# Nanobody substitutions against lichenan-specific phosphotransferase enzyme IIB

The target is the lichenan-specific phosphotransferase enzyme IIB component from Bacillota.

Target sequence: MKNIMLMCNAGMSTSVLVRKMERVVEERNLELTIWAISETDFEKNWRKADAILLGPQVNYMKDKVIETVGDNVSVAVIDIVDYGRMNGEKVLDLAISLL

Starting nanobody, numbered sequentially along the chain: QVQLVESGGGLVQAGGSLRLSCAASGRTFRTIWMGWFRQAPGKEREIVGAIFDENGRPYYADSVRGRVTISRDYAQNTVYLQMNSLKPEDTAVYYCAAAFLVKLGGTDDFGPKLYWGQGTQVTVSS

In silico complex, binder last:
């Protein structure tokens, strides 16, 4: 079971995106979990992730996140158009490409 | 149901400044982000920058960092792009874009929708 960690602000937008991604996980019968986490909880939880996605609203943290996790976990920023459309399939495909 | 109306484009000399504005009208539930993209002839549309309502933070493309400022007027549901130190390579059609959660027709649910303006030409002469 692989854990995809999504770092963005907790809120309705994040909840919608996660729900759409989980729908794709279920449709494809994948062994993945998707966990949303706030930037304030990142330091104590990143080791649980097999891949980290950053919402574009926290793009300013990308360099710090990469410095923190090093080579242990791959990190990518969600495309702002995909985030705005809440394109669960494209965002999930990005996450899988990091595994 | 949502419309984006841009203004402020035009011809400007290199080194000059220009301010674009974009007002959103229509019914939305929540704004995810408002921002600006551009498309130069023969190139793909690219992000210039956006501002996210949930944390108020701007995002800027590296190619314009330090030269542009995005700001929001929440009362007027408007986003502005202030561009300074303009270069000929900034010449493009600039598109307002916004992502909203909007009411889905025939339901009480809300879903995401991405809207685009018609674009405004910015031309920077050398």
């Amino acid at each position: 079971m692989k854990n995809i960690m999504l770092m963005c602000n907790a809120g309705m937008s994040t909840s919608v995106l996660v729900r759409k991604m989980e729908r794709v996980v279920e449709e494809r019968n994948l062994e993945l979990t998707i966990w949303a986490i706030s930037e304030t909880d990142f330091e104590k939880n990143w080791r649980k992730a097999d891949a980290i996605l950053l919402g574009p609203q926290v793009n300013y943290m990308k360099d710090k996140v990469i410095e923190t996790v090093g080579d242990n976990v791959s990190v990518a920023v969600i495309d702002i158009v995909d985030y705005g459309r809440m394109n669960g399939e494209k965002v999930l495909d990005l996450a899988i490409s990091l595994l | 149901q949502v419309q984006l109306v841009e203004s402020g484009g035009g011809l400007v000399q290199a080194g000059g400044s220009l301010r674009l504005s974009c007002a959103a009208s229509g019914r939305t539930f929540r704004t995810i982000w408002m921002g600006w993209f551009r498309q130069a002839p023969g190139k793909e549309r690219e992000i210039v920058g956006a501002i996210f309502d949930e944390n108020g933070r701007p995002y800027y493309a590296d190619s314009v960092r330090g030269r542009v400022t995005i700001s929001r007027d929440y009362a007027q549901n408007t986003v502005y792009l202030q561009m300074n130190s303009l270069k000929p390579e900034d010449t493009a059609v600039y598109y307002c874009a916004a992502a909203f959660l909007v009411k889905l027709g025939g339901t009480d649910d809300f879903g995401p929708k991405l809207y685009w303006g018609q674009g405004t030409q910015v031309t920077v002469s050398s």

All structures and substitution effects are inferred from computational predictions rather than measured.

## I32E and L101I

The first candidate combines I32E in CDR1 with L101I in CDR3. In the starting binder, I32 rests against target Y83 and M86, and L101 against target M12. What the pair does is reduce predicted binding, so the starting design remains the incumbent.

E32 hydrogen-bonds to target S13, while I101 only grazes target M12 and S13. Other contacts shift, and binder W33 loses its hydrogen bond to the backbone of target I80. A carboxylate may suit this largely nonpolar spot poorly, although neither substitution is tested alone.

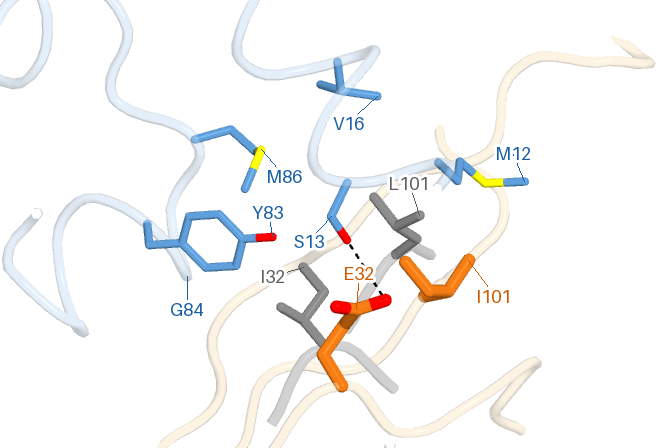
I32E and L101I near target M12, S13, Y83 and M86, with old side chains gray, new ones orange and target residues blue. Here and below, any dashes link polar atoms that lie close in one sampled model; the text counts only contacts that most of the models share.

## L101V

L101V shortens the binder leucine that lies against target M12. When it comes to this substitution, predicted binding stays about where it was, and the incumbent is kept.

V101 makes no persistent contact, and binder F29 and P112 lose target M12 and K20, respectively. A new hydrogen bond from binder E54 to target Y83 may offset these losses.

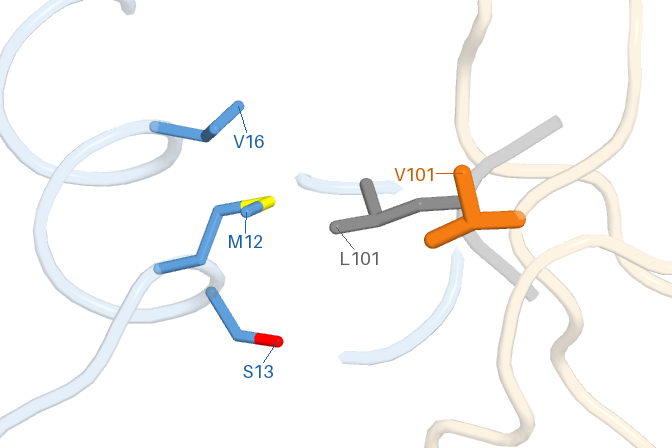
L101V beside target M12, S13 and V16.

## F52H and Y59S

F52H and Y59S both lie in CDR2, where F52 meets target P56, Q57 and I80, and Y59 meets target N59. Per the model, binding moves sharply downward relative to the incumbent, and both are discarded.

H52 keeps the same neighbors, whereas S59 loses target N59 and only brushes target P56. A more polar ring against proline and isoleucine, the loss of the tyrosine's broad surface, or both could be responsible.

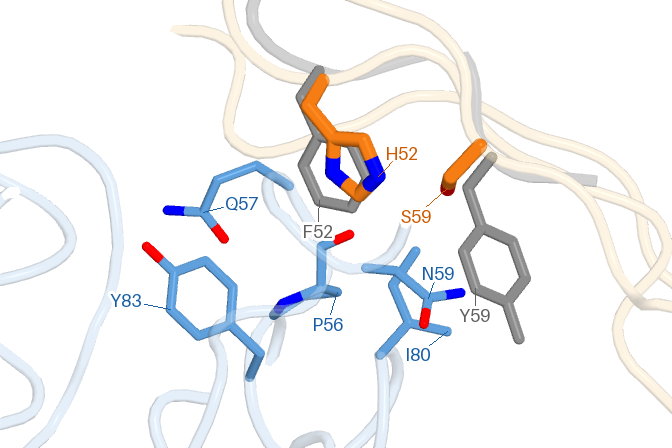
F52H and Y59S with target P56, Q57, N59 and I80.

## R30Y and G111E

The binder is altered by R30Y, at a CDR1 residue that skims target M12, and G111E, at a CDR3 residue with no lasting contact. Its predicted grip is thereby tightened, and this candidate becomes the incumbent.

Y30 settles against target M12, while E111 forms no stable contact. Binder I32, L101 and F110 gain contacts with target S13, V16 and M12, respectively. Fuller packing around the methionine is a plausible cause, but the benefit cannot be assigned to either substitution.

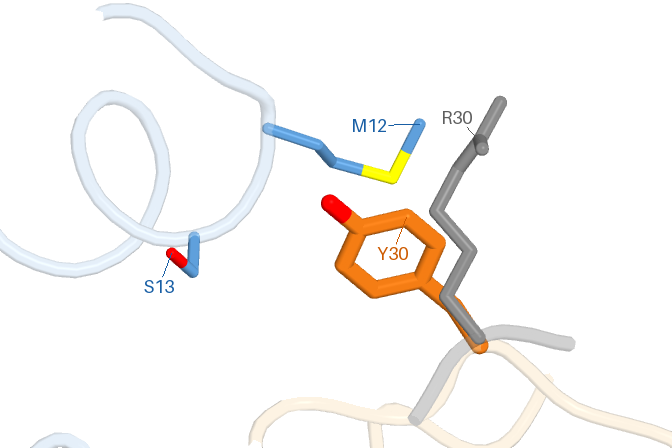
R30Y next to target M12 and S13.

## N55L and P112Y

N55L replaces a CDR2 asparagine that touches target N9 and hydrogen-bonds to the backbone of target Q57. P112Y replaces a CDR3 proline lying against target K20, R85 and M86. The pair is predicted to be strongly detrimental to binding and is dropped.

L55 touches target N9 and Q57, but its side chain cannot hydrogen-bond. Y112 keeps target R85 and M86 and bonds to the backbone of target G84, but loses K20. The missing asparagine bond or the loss of proline's compact, rigid ring may explain the decline.

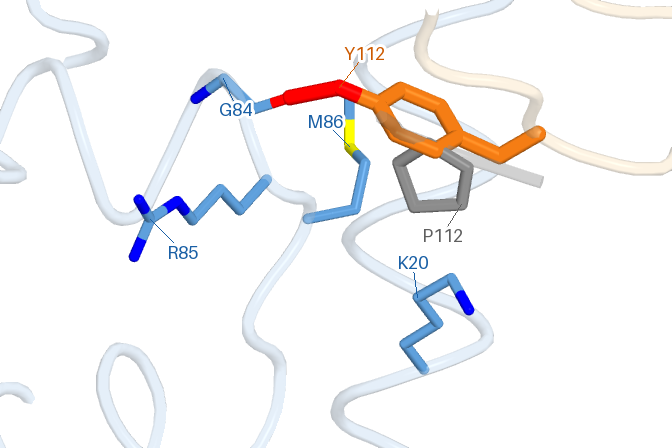
P112Y among target K20, G84, R85 and M86.

## Y30F and F110Y

Y30F removes a hydroxyl in CDR1 and F110Y adds one in CDR3, on rings that both contact target M12. What this does, in the model, is leave binding essentially as it was, so the incumbent stands.

Both new rings still meet target M12, and Y110 also reaches target V16. The hydroxyls appear to matter little, unless their effects cancel.

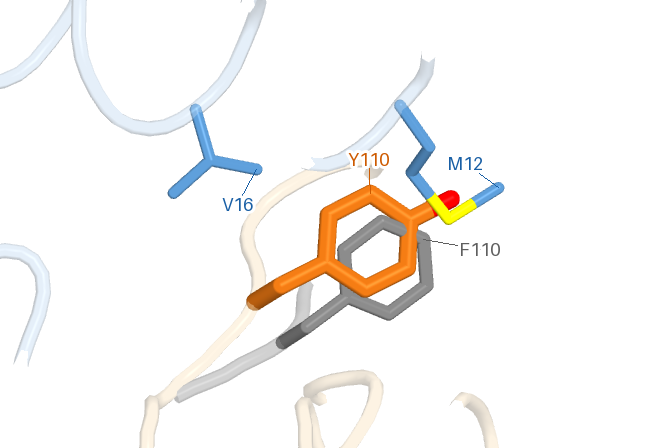
F110Y alongside target M12 and V16.

## W33F

W33F changes a CDR1 tryptophan that covers target I80 and G84 and hydrogen-bonds to the I80 backbone. For this substitution, computed binding holds roughly level, and the incumbent retains W33.

F33 covers the same residues without the hydrogen bond, which suggests that nonpolar packing is the main contribution here.

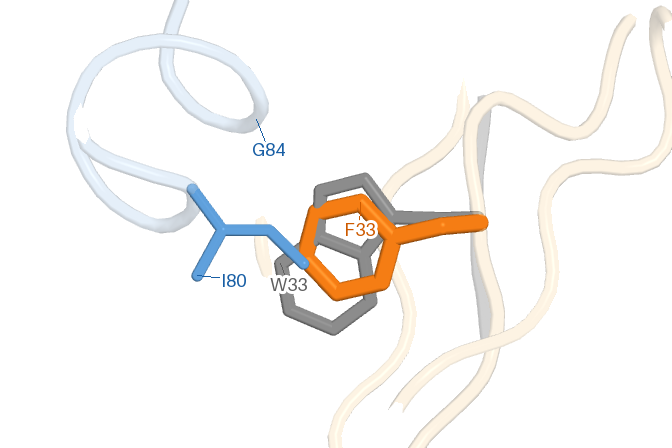
W33F with target I80 and G84.

## W33H and P112Y

This candidate pairs W33H, at the tryptophan on target I80 and G84, with P112Y, at the proline on target K20, R85 and M86. Per the model, binding falls far below that of the incumbent, which is kept.

The binder cannot be placed reliably on the target, so no contacts are available to explain the result. P112Y is common to two large declines, which casts suspicion on it without clearing W33H.

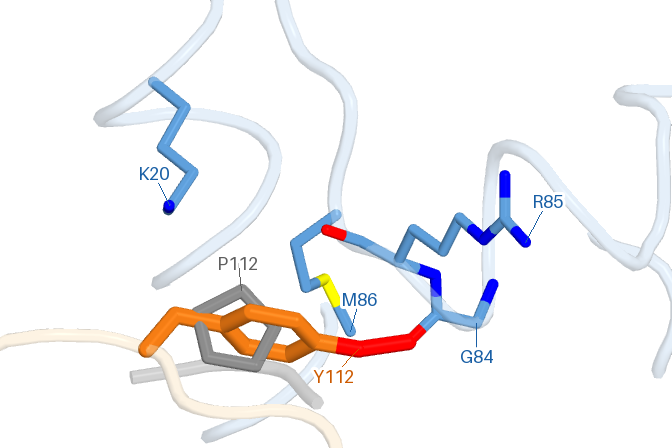
P112Y shown with target K20, G84, R85 and M86.

## R57I

The binder is altered by R57I, at a CDR2 arginine that leans on target Y60. Its modelled grip is kept much as it was, and the substitution is not carried forward.

I57 also leans on target Y60, so this contact probably depends more on hydrocarbon surface than on positive charge.

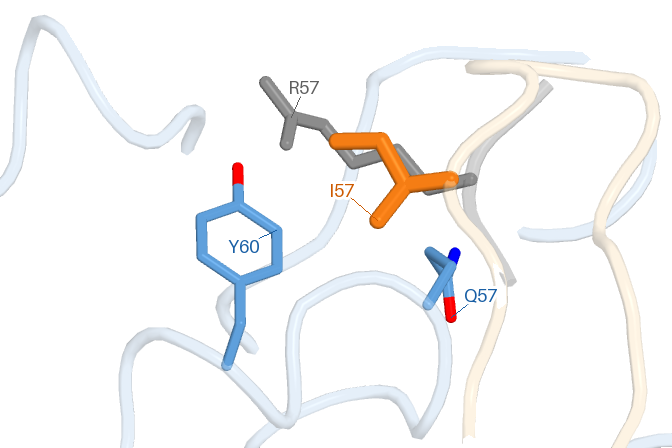
R57I near target Q57 and Y60.

## Y30L and F110W

Y30L and F110W replace two binder rings that touch target M12. Together they are likely neutral for binding, according to the prediction, and the incumbent is unchanged.

W110 stays on target M12, whereas L30 hardly reaches it. Either the larger tryptophan compensates, or close packing from binder position 30 is dispensable.

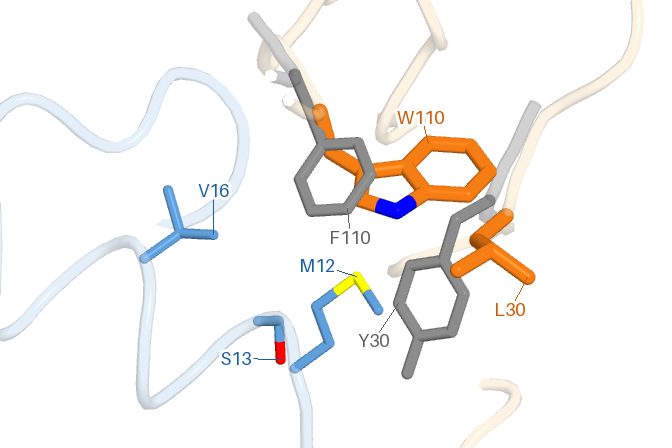
Y30L and F110W around target M12, S13 and V16.

## F29G

F29G removes a CDR1 side chain that has no sustained target contact in the incumbent. What it does is boost predicted binding, making this candidate the new incumbent.

G29 likewise has no stable contact, and binder F52 loses its contact with target Y83. The contacts do not explain the gain, though glycine may let the loop adopt a more favorable shape.

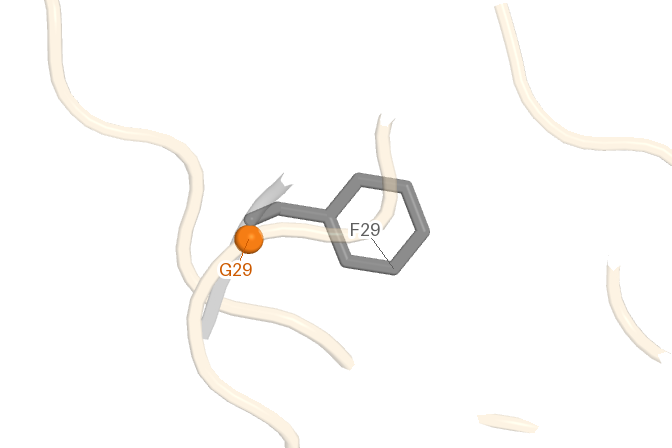
F29G, with no target residue close enough to be drawn.

## W33F on the G29 background

W33F now enters the new incumbent, where W33 sits on target I80 and hydrogen-bonds to its backbone. As for predicted binding, it stays about where it was, and the substitution is not adopted.

F33 touches target I80 and G84, and binder framework residue F37 gains contact with I80. Nonpolar coverage again seems sufficient without the hydrogen bond.

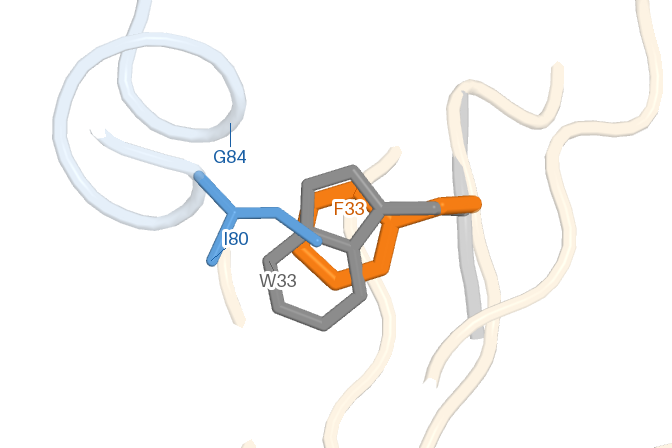
W33F beside target I80 and G84.

## A99V and P112L

A99V and P112L enlarge two CDR3 residues: A99, which faces target G84, and P112, which meets target K20, R85 and M86. Per the model, binding moves steeply downward, and the incumbent stays.

V99 still meets target G84, but L112 retains only target M86. In CDR1, Y30 loses target M12, I32 loses target Y83, and W33 loses its backbone bond to target I80. Added bulk or a changed CDR3 shape may displace the binder, and either substitution could be the cause.

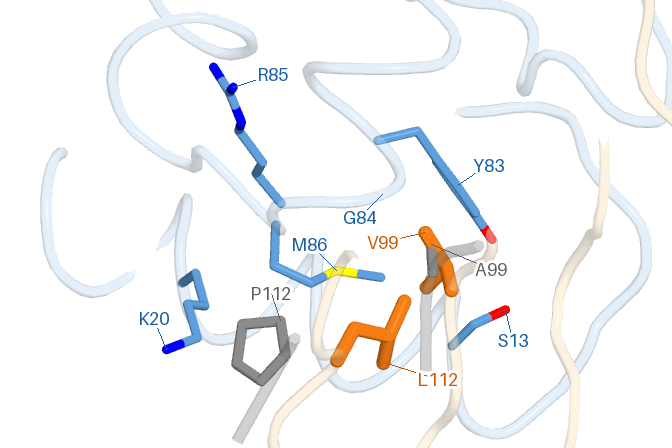
A99V and P112L with target K20, Y83, G84, R85 and M86.

## F100Y and V102Y

The binder is altered by F100Y and V102Y, at CDR3 positions lacking steady contact with the target. Its computed grip is thereby tightened, and both substitutions pass into the incumbent.

Neither tyrosine engages the target consistently. Instead, CDR2 residues F52, E54 and Y59 gain contacts with target Y83, G11 and P56, respectively. The effect is presumably indirect, perhaps through loop conformation, and each tyrosine's share is unknown.

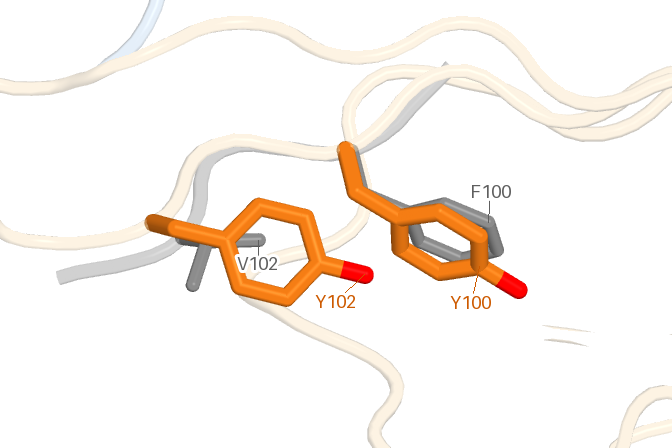
F100Y and V102Y, with no target residue near enough to appear.

## F110W

F110W enlarges a CDR3 residue that lies on target M12 and V16 and hydrogen-bonds through its backbone to target K20. The substitution is expected to be about neutral for binding, and F110 is retained.

W110 preserves both nonpolar contacts but lacks the hydrogen bond. As in the earlier pairs, this site appears to accept different aromatic rings.

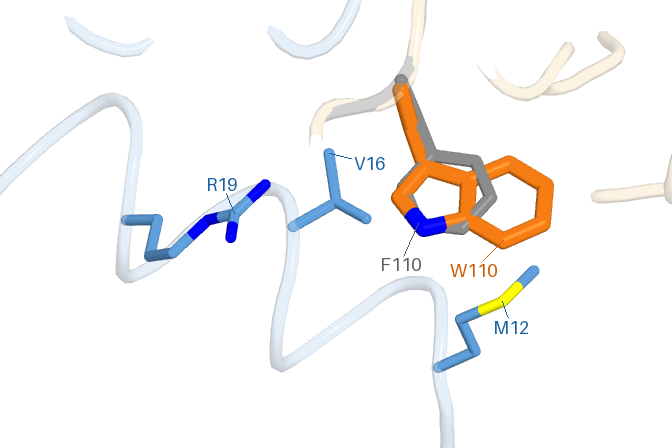
F110W near target M12, V16 and R19.

## L101H

L101H puts a polar ring in place of the CDR3 leucine that now contacts target M12, S13 and V16. Its effect is to reduce predicted binding, so the incumbent keeps leucine.

H101 holds those contacts, adds target M86 and hydrogen-bonds to target S13, while binder D109 gains a salt bridge with target R19. However, binder E54 loses target G11 and its bond to the target M12 backbone. Burying histidine and disturbing E54 may cost more than the new contacts return.

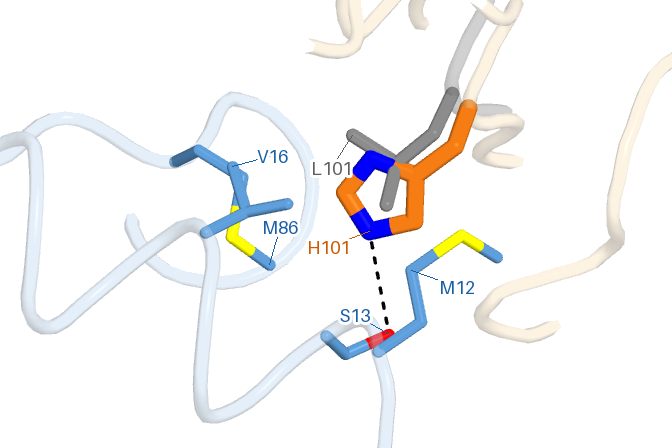
L101H among target M12, S13, V16 and M86.

## W33F and D109E

W33F is combined with D109E in CDR3. Binder W33 covers target I80 and G84 and bonds to the I80 backbone, while D109 forms a salt bridge with target R23. When it comes to this pair, modelled binding is little changed, and neither is kept.

F33 preserves the packing and E109 the salt bridge, which may be why the pair is tolerated. Binder F52 loses target Y83, and the backbones of binder D108 and F110 lose their bonds to target R19 and K20, at no evident net cost.

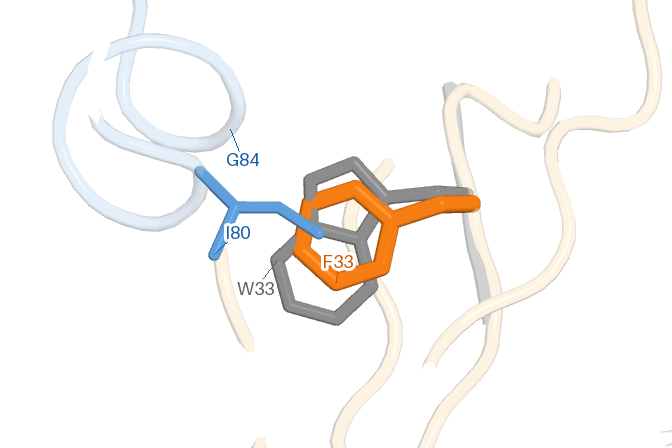
W33F next to target I80 and G84.

## The final design and what the predictions favor

The best design carries F29G, R30Y, F100Y, V102Y and G111E. It is predicted to bind far better than the starting nanobody, with a confidently modelled interface.

Final sequence: QVQLVESGGGLVQAGGSLRLSCAASGRTGYTIWMGWFRQAPGKEREIVGAIFDENGRPYYADSVRGRVTISRDYAQNTVYLQMNSLKPEDTAVYYCAAAYLYKLGGTDDFEPKLYWGQGTQVTVSS

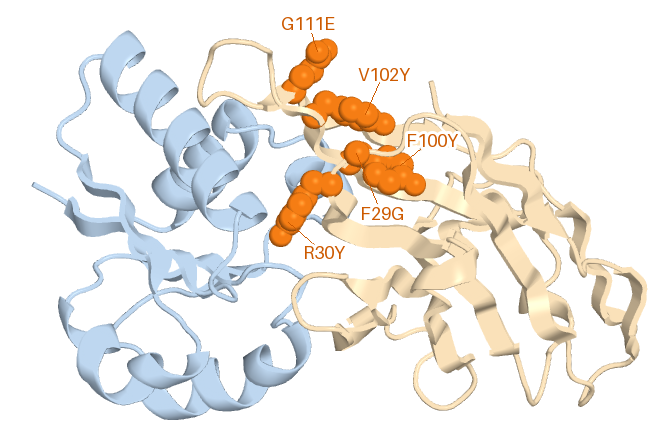
The final complex, with the target pale blue, the binder pale orange and side chains that differ from the start as orange spheres.

The predictions favor nonpolar coverage of two target patches. Around target M12 and V16, binder Y30, L101 and F110 supply it, with some latitude in size and several aromatics accepted at 110. Around target I80 to G84, it comes from binder I32, W33, F37, I47, F52 and A99, and phenylalanine serves about as well at 33.

Polar contacts complete the modelled interface: binder E54 bonds to target M12 and S13, N55 to target Q57, and an acidic residue at 109 pairs with target R23. Positions without direct contact also matter, since glycine at 29 and the tyrosine pair at 100 and 102 improve predicted binding.

The predictions disfavor histidine at binder position 101. Less certainly, because these substitutions come in pairs, they disfavor charge at 32, histidine at 33, replacing F52 or Y59 with smaller polar residues, leucine at 55 and added bulk at 99. They also favor keeping binder P112 against target R85 and M86, since every candidate that replaces it is predicted to bind far worse, though each carries a second substitution.